The starting design is a 65-residue minibinder that lies along an exposed strand edge of its target, the small ribosomal subunit protein bS6 from Candidatus Shapirobacteria, and rests helices on the adjoining sheet.

Starting design: GDVETENGTILDFPENPSPKQMARLIAALQRQPGGLPESDARRIAEALKKNPDKTIFEVLQAFFQ

Target: MNSKIMYEVTVVFVPKTEEKTTEMVFSKLETLLIVANLEKKDHLGLKELSYSMKGNKKGDFWMLTVVSDKTLKLNEVNLFLNREPSVIRYLVIKK

Predicted structure:
Amino acid sequence: MNSKIMYEVTVVFVPKTEEKTTEMVFSKLETLLIVANLEKKDHLGLKELSYSMKGNKKGDFWMLTVVSDKTLKLNEVNLFLNREPSVIRYLVIKK
Amino acid sequence: GDVETENGTILDFPENPSPKQMARLIAALQRQPGGLPESDARRIAEALKKNPDKTIFEVLQAFFQ
Repeated sequence: MNSKIMYEVTVVFVPKTEEKTTEMVFSKLETLLIVANLEKKDHLGLKELSYSMKGNKKGDFWMLTVVSDKTLKLNEVNLFLNREPSVIRYLVIKK
Repeated sequence: GDVETENGTILDFPENPSPKQMARLIAALQRQPGGLPESDARRIAEALKKNPDKTIFEVLQAFFQ
């Protein structure tokens, strides 16, 4: 069985982020992940952030499935997402 | 490994996560905007462990309702 490495990338955008901006972010991520395939982009949509208190803030949630033959070096992804103004939060899980 | 910044986290969470990997996910979930209480973060992490075929997105979606 060929082993593939799967990453689940959750990105939360500020509300009302334009589609063009989200696609630019995803395109940049694809560029930074040069040897990986962006298999899926799942749009969960705008959600209330009700972790401890209701209605704190809304976020526009996306989950990306990234598959690679190799362990990815994620330093550049981390720097990019942390600096991107449209991104409130991100979580990358290596499965 | 694991990398943490002000706005996000990169961590390992395989199908059979170690206690350390569980603890790291729980901590990461507590740092979300608004922050989850530890009990909620633990429930989400346990749901992910029990449902290895679900994405974190699917688990979070059910949790948010």

All structures here are predictions, and every change in binding is a model's assessment of them, not a measurement.

The binder's T9, L11 and F13 make backbone hydrogen bonds along target Y90, V92 and K94, while its T5 and N7 bond to target N82 and Y90. On the binder's first helix, Q32 meets target Y51 and P33 meets target I88. On its third, I56 lies against target I93, and F57 covers target D42, L44 and M63. Each candidate is made from, and compared with, the template: the best design so far.

Q61Y, in the third helix, is predicted to weaken binding. The glutamine only grazes target L44, and the tyrosine variant cannot be placed reliably, so contacts offer no explanation. The starting design remains the template.

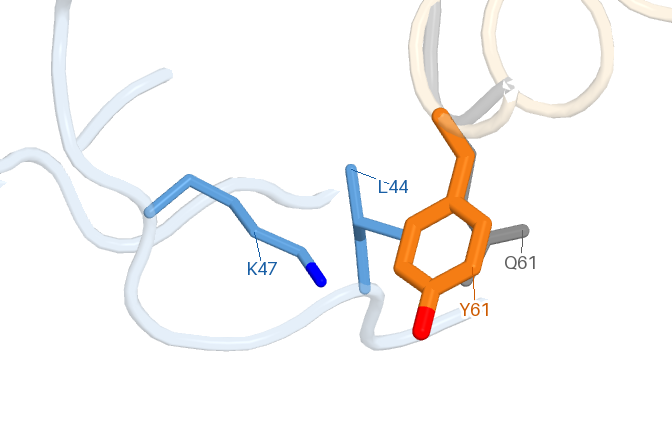
Q61Y laid onto the earlier design's pose, with the old side chain gray, the new one orange and target L44 and K47 blue. Only one of the repeated predictions is pictured each time, with dashes for its possible hydrogen bonds; the discussion ignores those that don't recur across predictions.

With Q32L, in the first helix, predicted affinity is much higher. The glutamine lies against target Y51, whereas the leucine just brushes target R89. Binder P33 gains contact with target V12, and binder L11 replaces F13 against target I93. A nonpolar side chain may help the helix settle on the sheet, though the leucine's own contacts do not account for so large a gain. This candidate becomes the template.

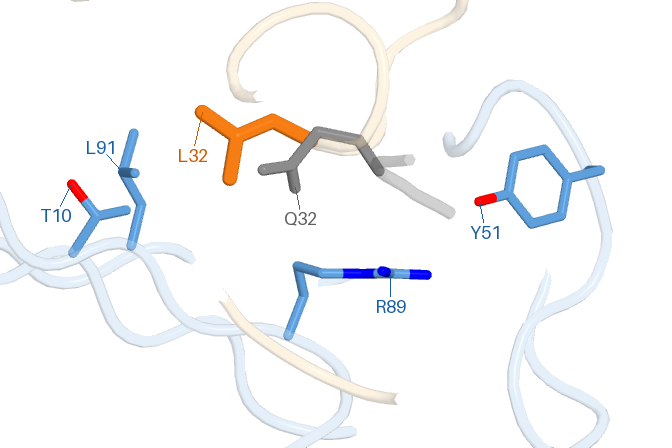
Q32L with target T10, Y51, R89 and L91.

N7E, in the loop between the binder's strands, is predicted to weaken binding sharply. The asparagine bonds to target N82 through both side chain and backbone, and pairs with the backbone of target Y90. Glutamate keeps only a glancing contact with Y90, and binder T5 loses its bond to that residue too. A glutamate side chain cannot donate a hydrogen bond as the amide does, which probably unseats the turn. N7 stays.

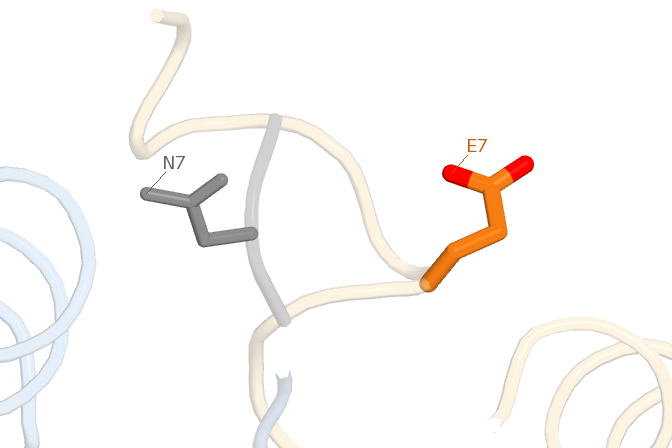
N7E with the old binder laid onto the new pose and no target residue near enough to draw.

L32I lowers predicted affinity. Isoleucine sits against target R89 and L91, making more contact than leucine does, but binder L11 loses target I93. Branching next to the backbone may suit this helix less well, and the template keeps leucine.

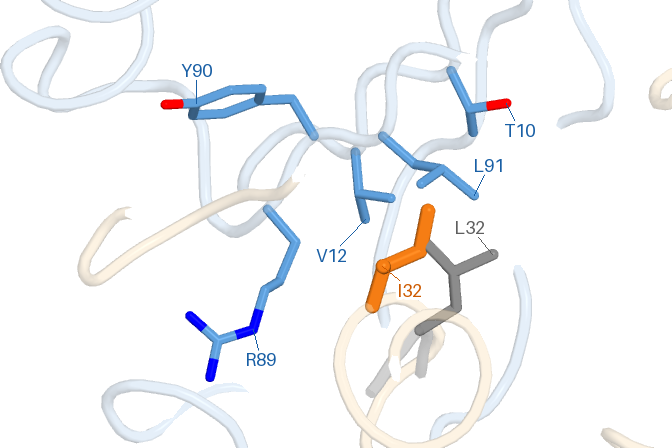
L32I with target T10, V12, R89, Y90 and L91.

L48Y, in the second helix, is predicted to strengthen binding. Leucine has no lasting contact with the target. Tyrosine reaches target E8, I93 and K95 and hydrogen-bonds to E8, while the backbone of binder P52 gains a bond to target K95. A ring tipped with a hydroxyl seems well matched to this partly nonpolar, partly charged patch. The mutation joins Q32L in the template.

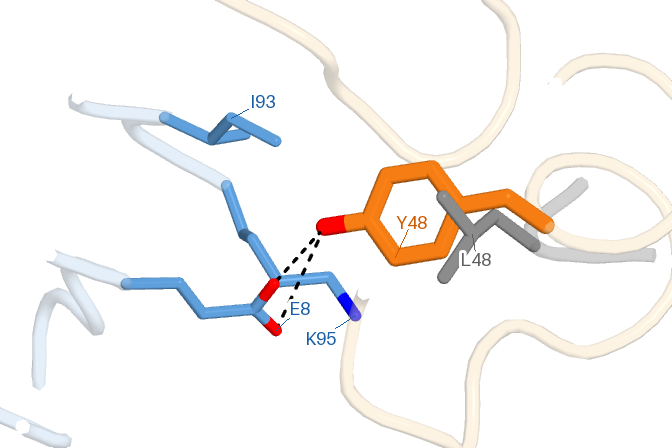
L48Y with target E8, I93 and K95.

Predicted affinity is far lower with F13R, in the loop after the second strand. The backbone bond to target K94 survives and arginine touches target I93, but its positive charge comes close to target K95. Repulsion is a plausible cause, and binder Y48 also loses its contact with that lysine. The mutation is dropped.

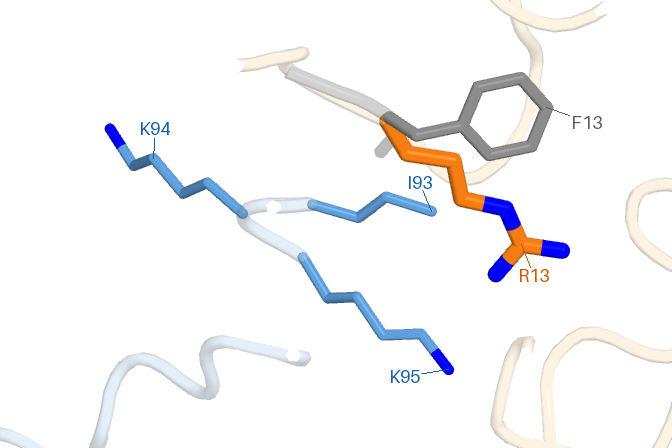
F13R with target I93, K94 and K95.

G8A/I56L is predicted to weaken binding greatly. In the second strand, alanine presses on target Y90, which glycine only skims, and the neighbouring binder residues T5 and N7 lose hydrogen bonds. Position 56 keeps its backbone bond to target E8 but shifts from target I93 to M63. Crowding beside the turn may be responsible, although the two effects cannot be separated. Neither mutation is kept.

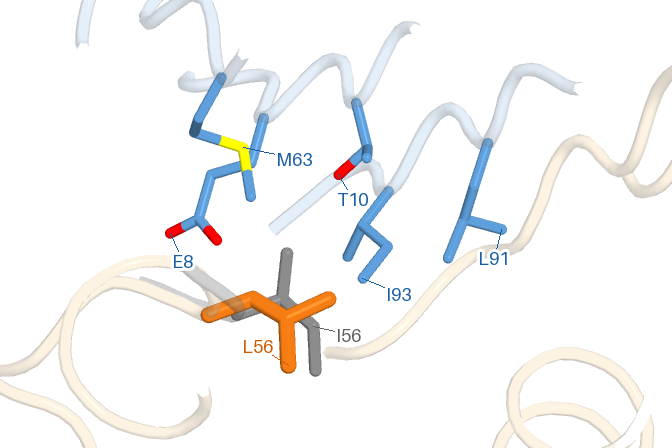
I56L with target E8, T10, M63, L91 and I93.

F13R/T55K also gives much lower predicted affinity. Arginine again approaches target K95. In the loop before the third helix, threonine touches target E8 and M63, while lysine touches target M6 and E8 and bonds to T65. These new contacts do not rescue a design carrying F13R, and the template stands.

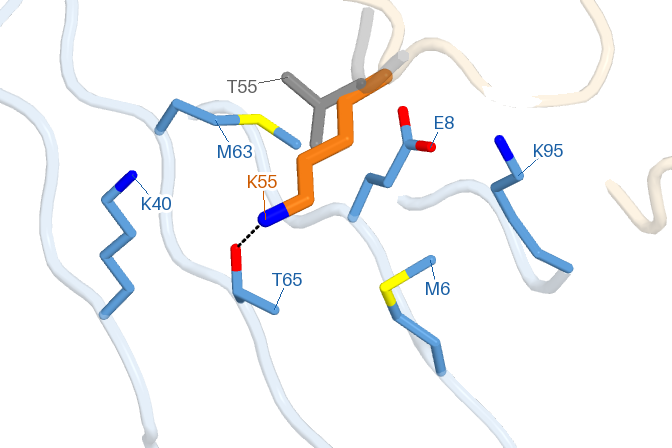
T55K with target M6, E8, M63 and T65.

G34K/I56V is predicted to weaken binding. In the loop after the first helix, glycine makes backbone bonds to target S50 and K57, whereas lysine finds no stable partner. Valine preserves the isoleucine's contacts with target E8 and I93. This suggests that the loop needs glycine's flexibility, but neither mutation is tested alone. Both are set aside.

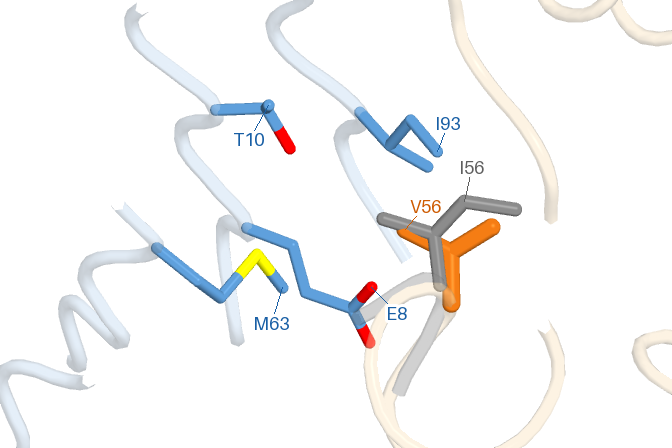
I56V with target E8, T10, M63 and I93.

F57I leaves predicted affinity about the same. Isoleucine still covers target L44 and M63 and adds T10, so this patch appears to accept a nonpolar side chain without a ring. The template retains F57.

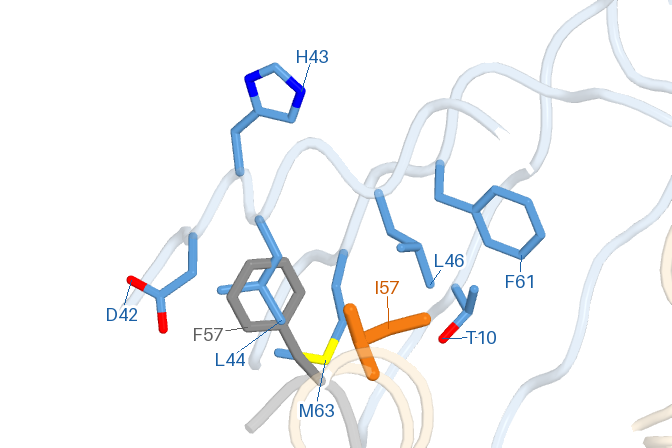
F57I with target T10, D42, L44 and M63.

P33S, at the end of the first helix, makes little difference to predicted binding. Proline's contacts with target V12, F61, I88 and R89 give way to a backbone bond with target S50, and binder L32 settles against target T10, V12 and R89. Unlike proline, serine has a backbone NH to donate, and the gains may simply offset the lost packing. The template is unchanged.

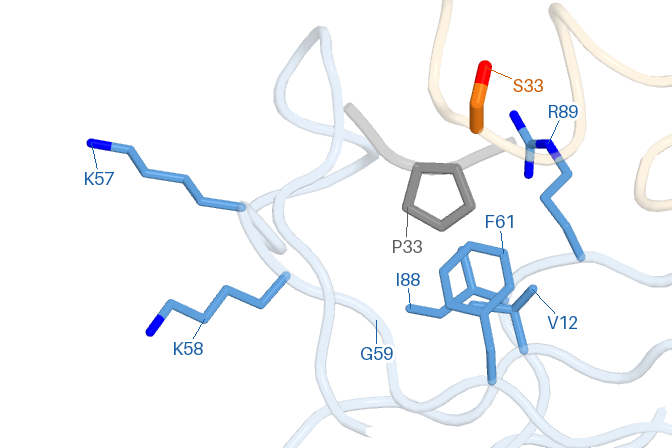
P33S with target V12, F61, I88 and R89.

Predicted affinity is higher with P33F/I56M. Phenylalanine makes the backbone bond to target S50 while keeping proline's contact with target F61, and binder L32 again settles on target T10, V12 and R89. Methionine retains the backbone bond to target E8 and trades target I93 for M63. Combining a backbone bond with nonpolar bulk at position 33 could explain the gain, but the credit belongs to the pair. Both enter the template.

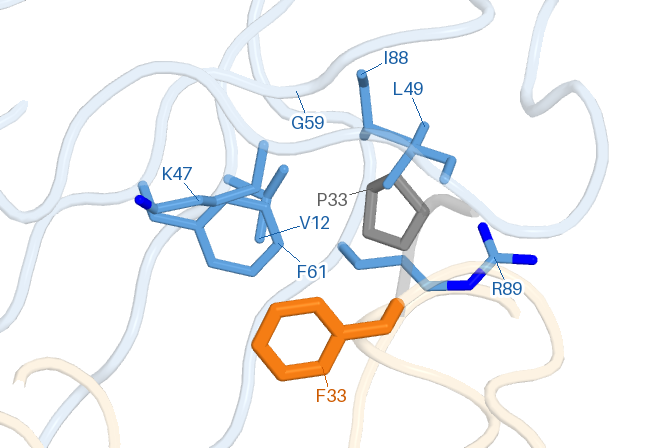
P33F with target V12, L49, F61, I88 and R89.

G8Y/F13Q is predicted to weaken binding. Glutamine preserves the backbone bond to target K94. Tyrosine adds packing against target N78 and Y90, but binder T5 loses its bonds to target N82 and Y90, and binder N7 loses its backbone bond to N82. As in the candidate with G8A, a side chain at position 8 seems to disturb the turn, though F13Q may contribute. Neither is carried forward.

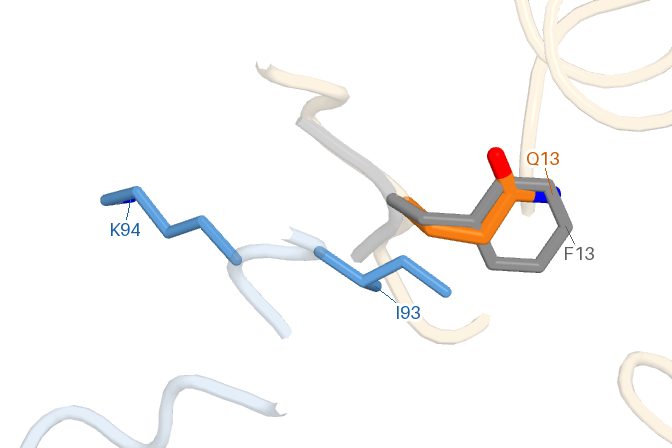
F13Q with target I93 and K94.

With E6K/F57M, predicted affinity falls. Loop position 6 hardly engages the target with either charge, and methionine covers target D42, L44 and M63 as phenylalanine does. Binder M56 and L60, however, lose contact with target M63. Either looser helix packing or the charge reversal near target R89 could matter. The template stays as it is.

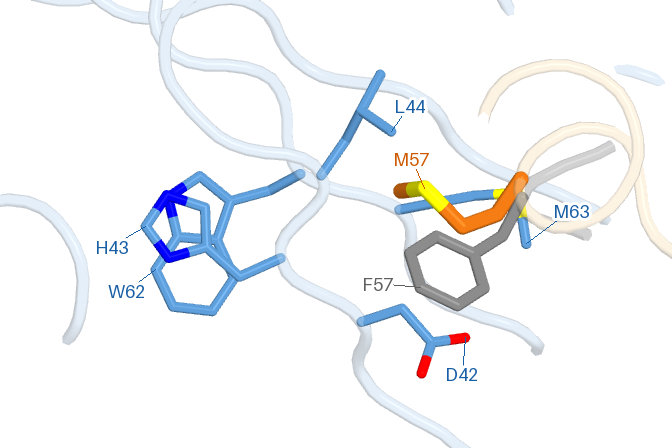
F57M with target D42, L44 and M63.

T9M/D12Q, both in the second strand, is predicted to bind about as well as the template. Methionine keeps the backbone pairing with target V92 but loses that with Y90, along with the contact to L91. Glutamine lies more closely against target K94 than aspartate does. These changes may cancel, and neither is adopted.

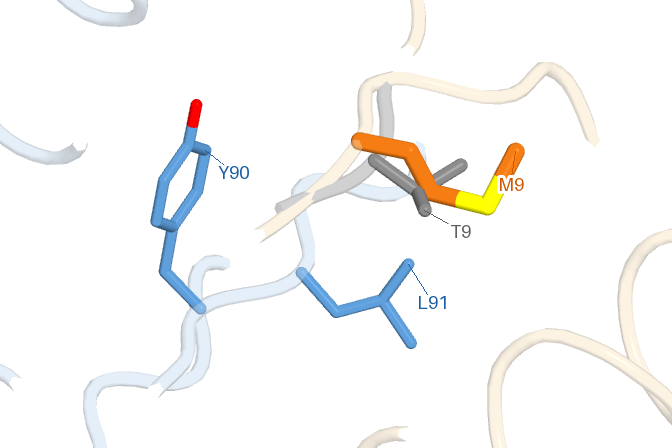
T9M with target Y90 and L91.

I10W/L32W brings a steep drop in predicted affinity. At strand position 10, tryptophan keeps target L74 and V92, loses N78 and reaches Y7 and L72. At position 32, leucine by now nestles among target T10, V12, F61, R89, Y90 and L91, of which tryptophan retains only R89 and L91. Binder residues 33 to 35 also lose backbone bonds to target S50 and Y51. The larger ring may prop the helix off the sheet, though I10W could share the blame. Both are discarded.

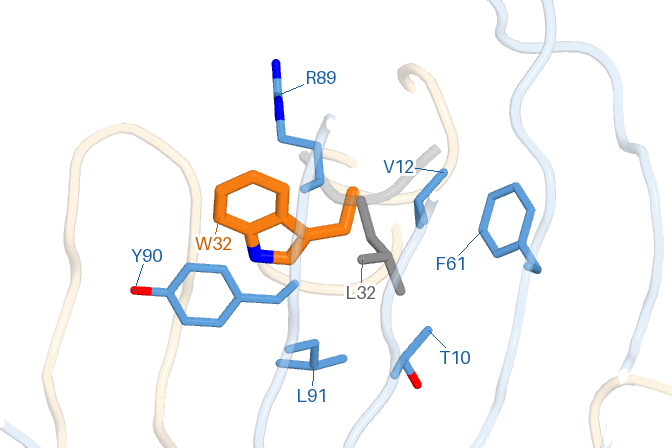
L32W with target T10, V12, F61, R89, Y90 and L91.

L11I has essentially no effect on predicted affinity. Either residue lies against target L91 and I93 and pairs with the backbone of target V92 and K94, consistent with strands readily accepting isoleucine's branching. The template keeps L11.

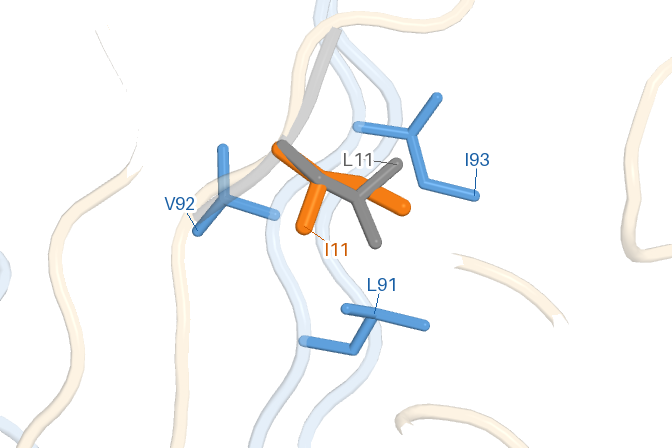
L11I with target L91, V92 and I93.

The best design overall is Q32L/P33F/L48Y/I56M, with a confidently modelled interface and much higher predicted affinity than the start.

Its sequence: GDVETENGTILDFPENPSPKQMARLIAALQRLFGGLPESDARRIAEAYKKNPDKTMFEVLQAFFQ

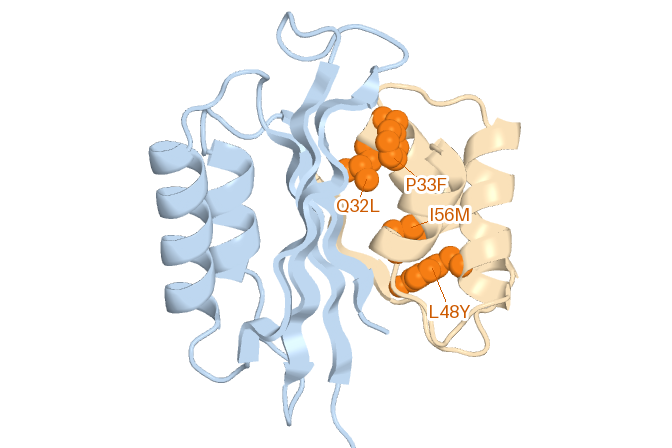
The final complex, with the target pale blue, the binder pale orange and side chains that differ from the start as orange spheres.

Against this target, the predictions favor a binder strand paired with target Y90 to K94, carrying moderately sized nonpolar residues at positions 10 and 11 and preceded by a turn that keeps T5, N7 and G8. Over the sheet, they favor leucine at binder position 32, facing target T10, V12 and L91, and tyrosine at 48, reaching target E8, I93 and K95. Binder F33 and M56 are favored as a pair, with G34 free to bond to the target loop around S50. Binder position 57 accepts phenylalanine or isoleucine against target L44 and M63.

The predictions disfavor glutamate at binder position 7, positive charge at 13 beside target K95, and glutamine or isoleucine at 32. Less firmly, since the evidence comes from paired mutations, they also disfavor replacing the glycines at 8 and 34, putting tryptophan at 10 and 32, and combining E6K with F57M. Added side-chain contact tends not to pay when the hydrogen bonds around it are lost.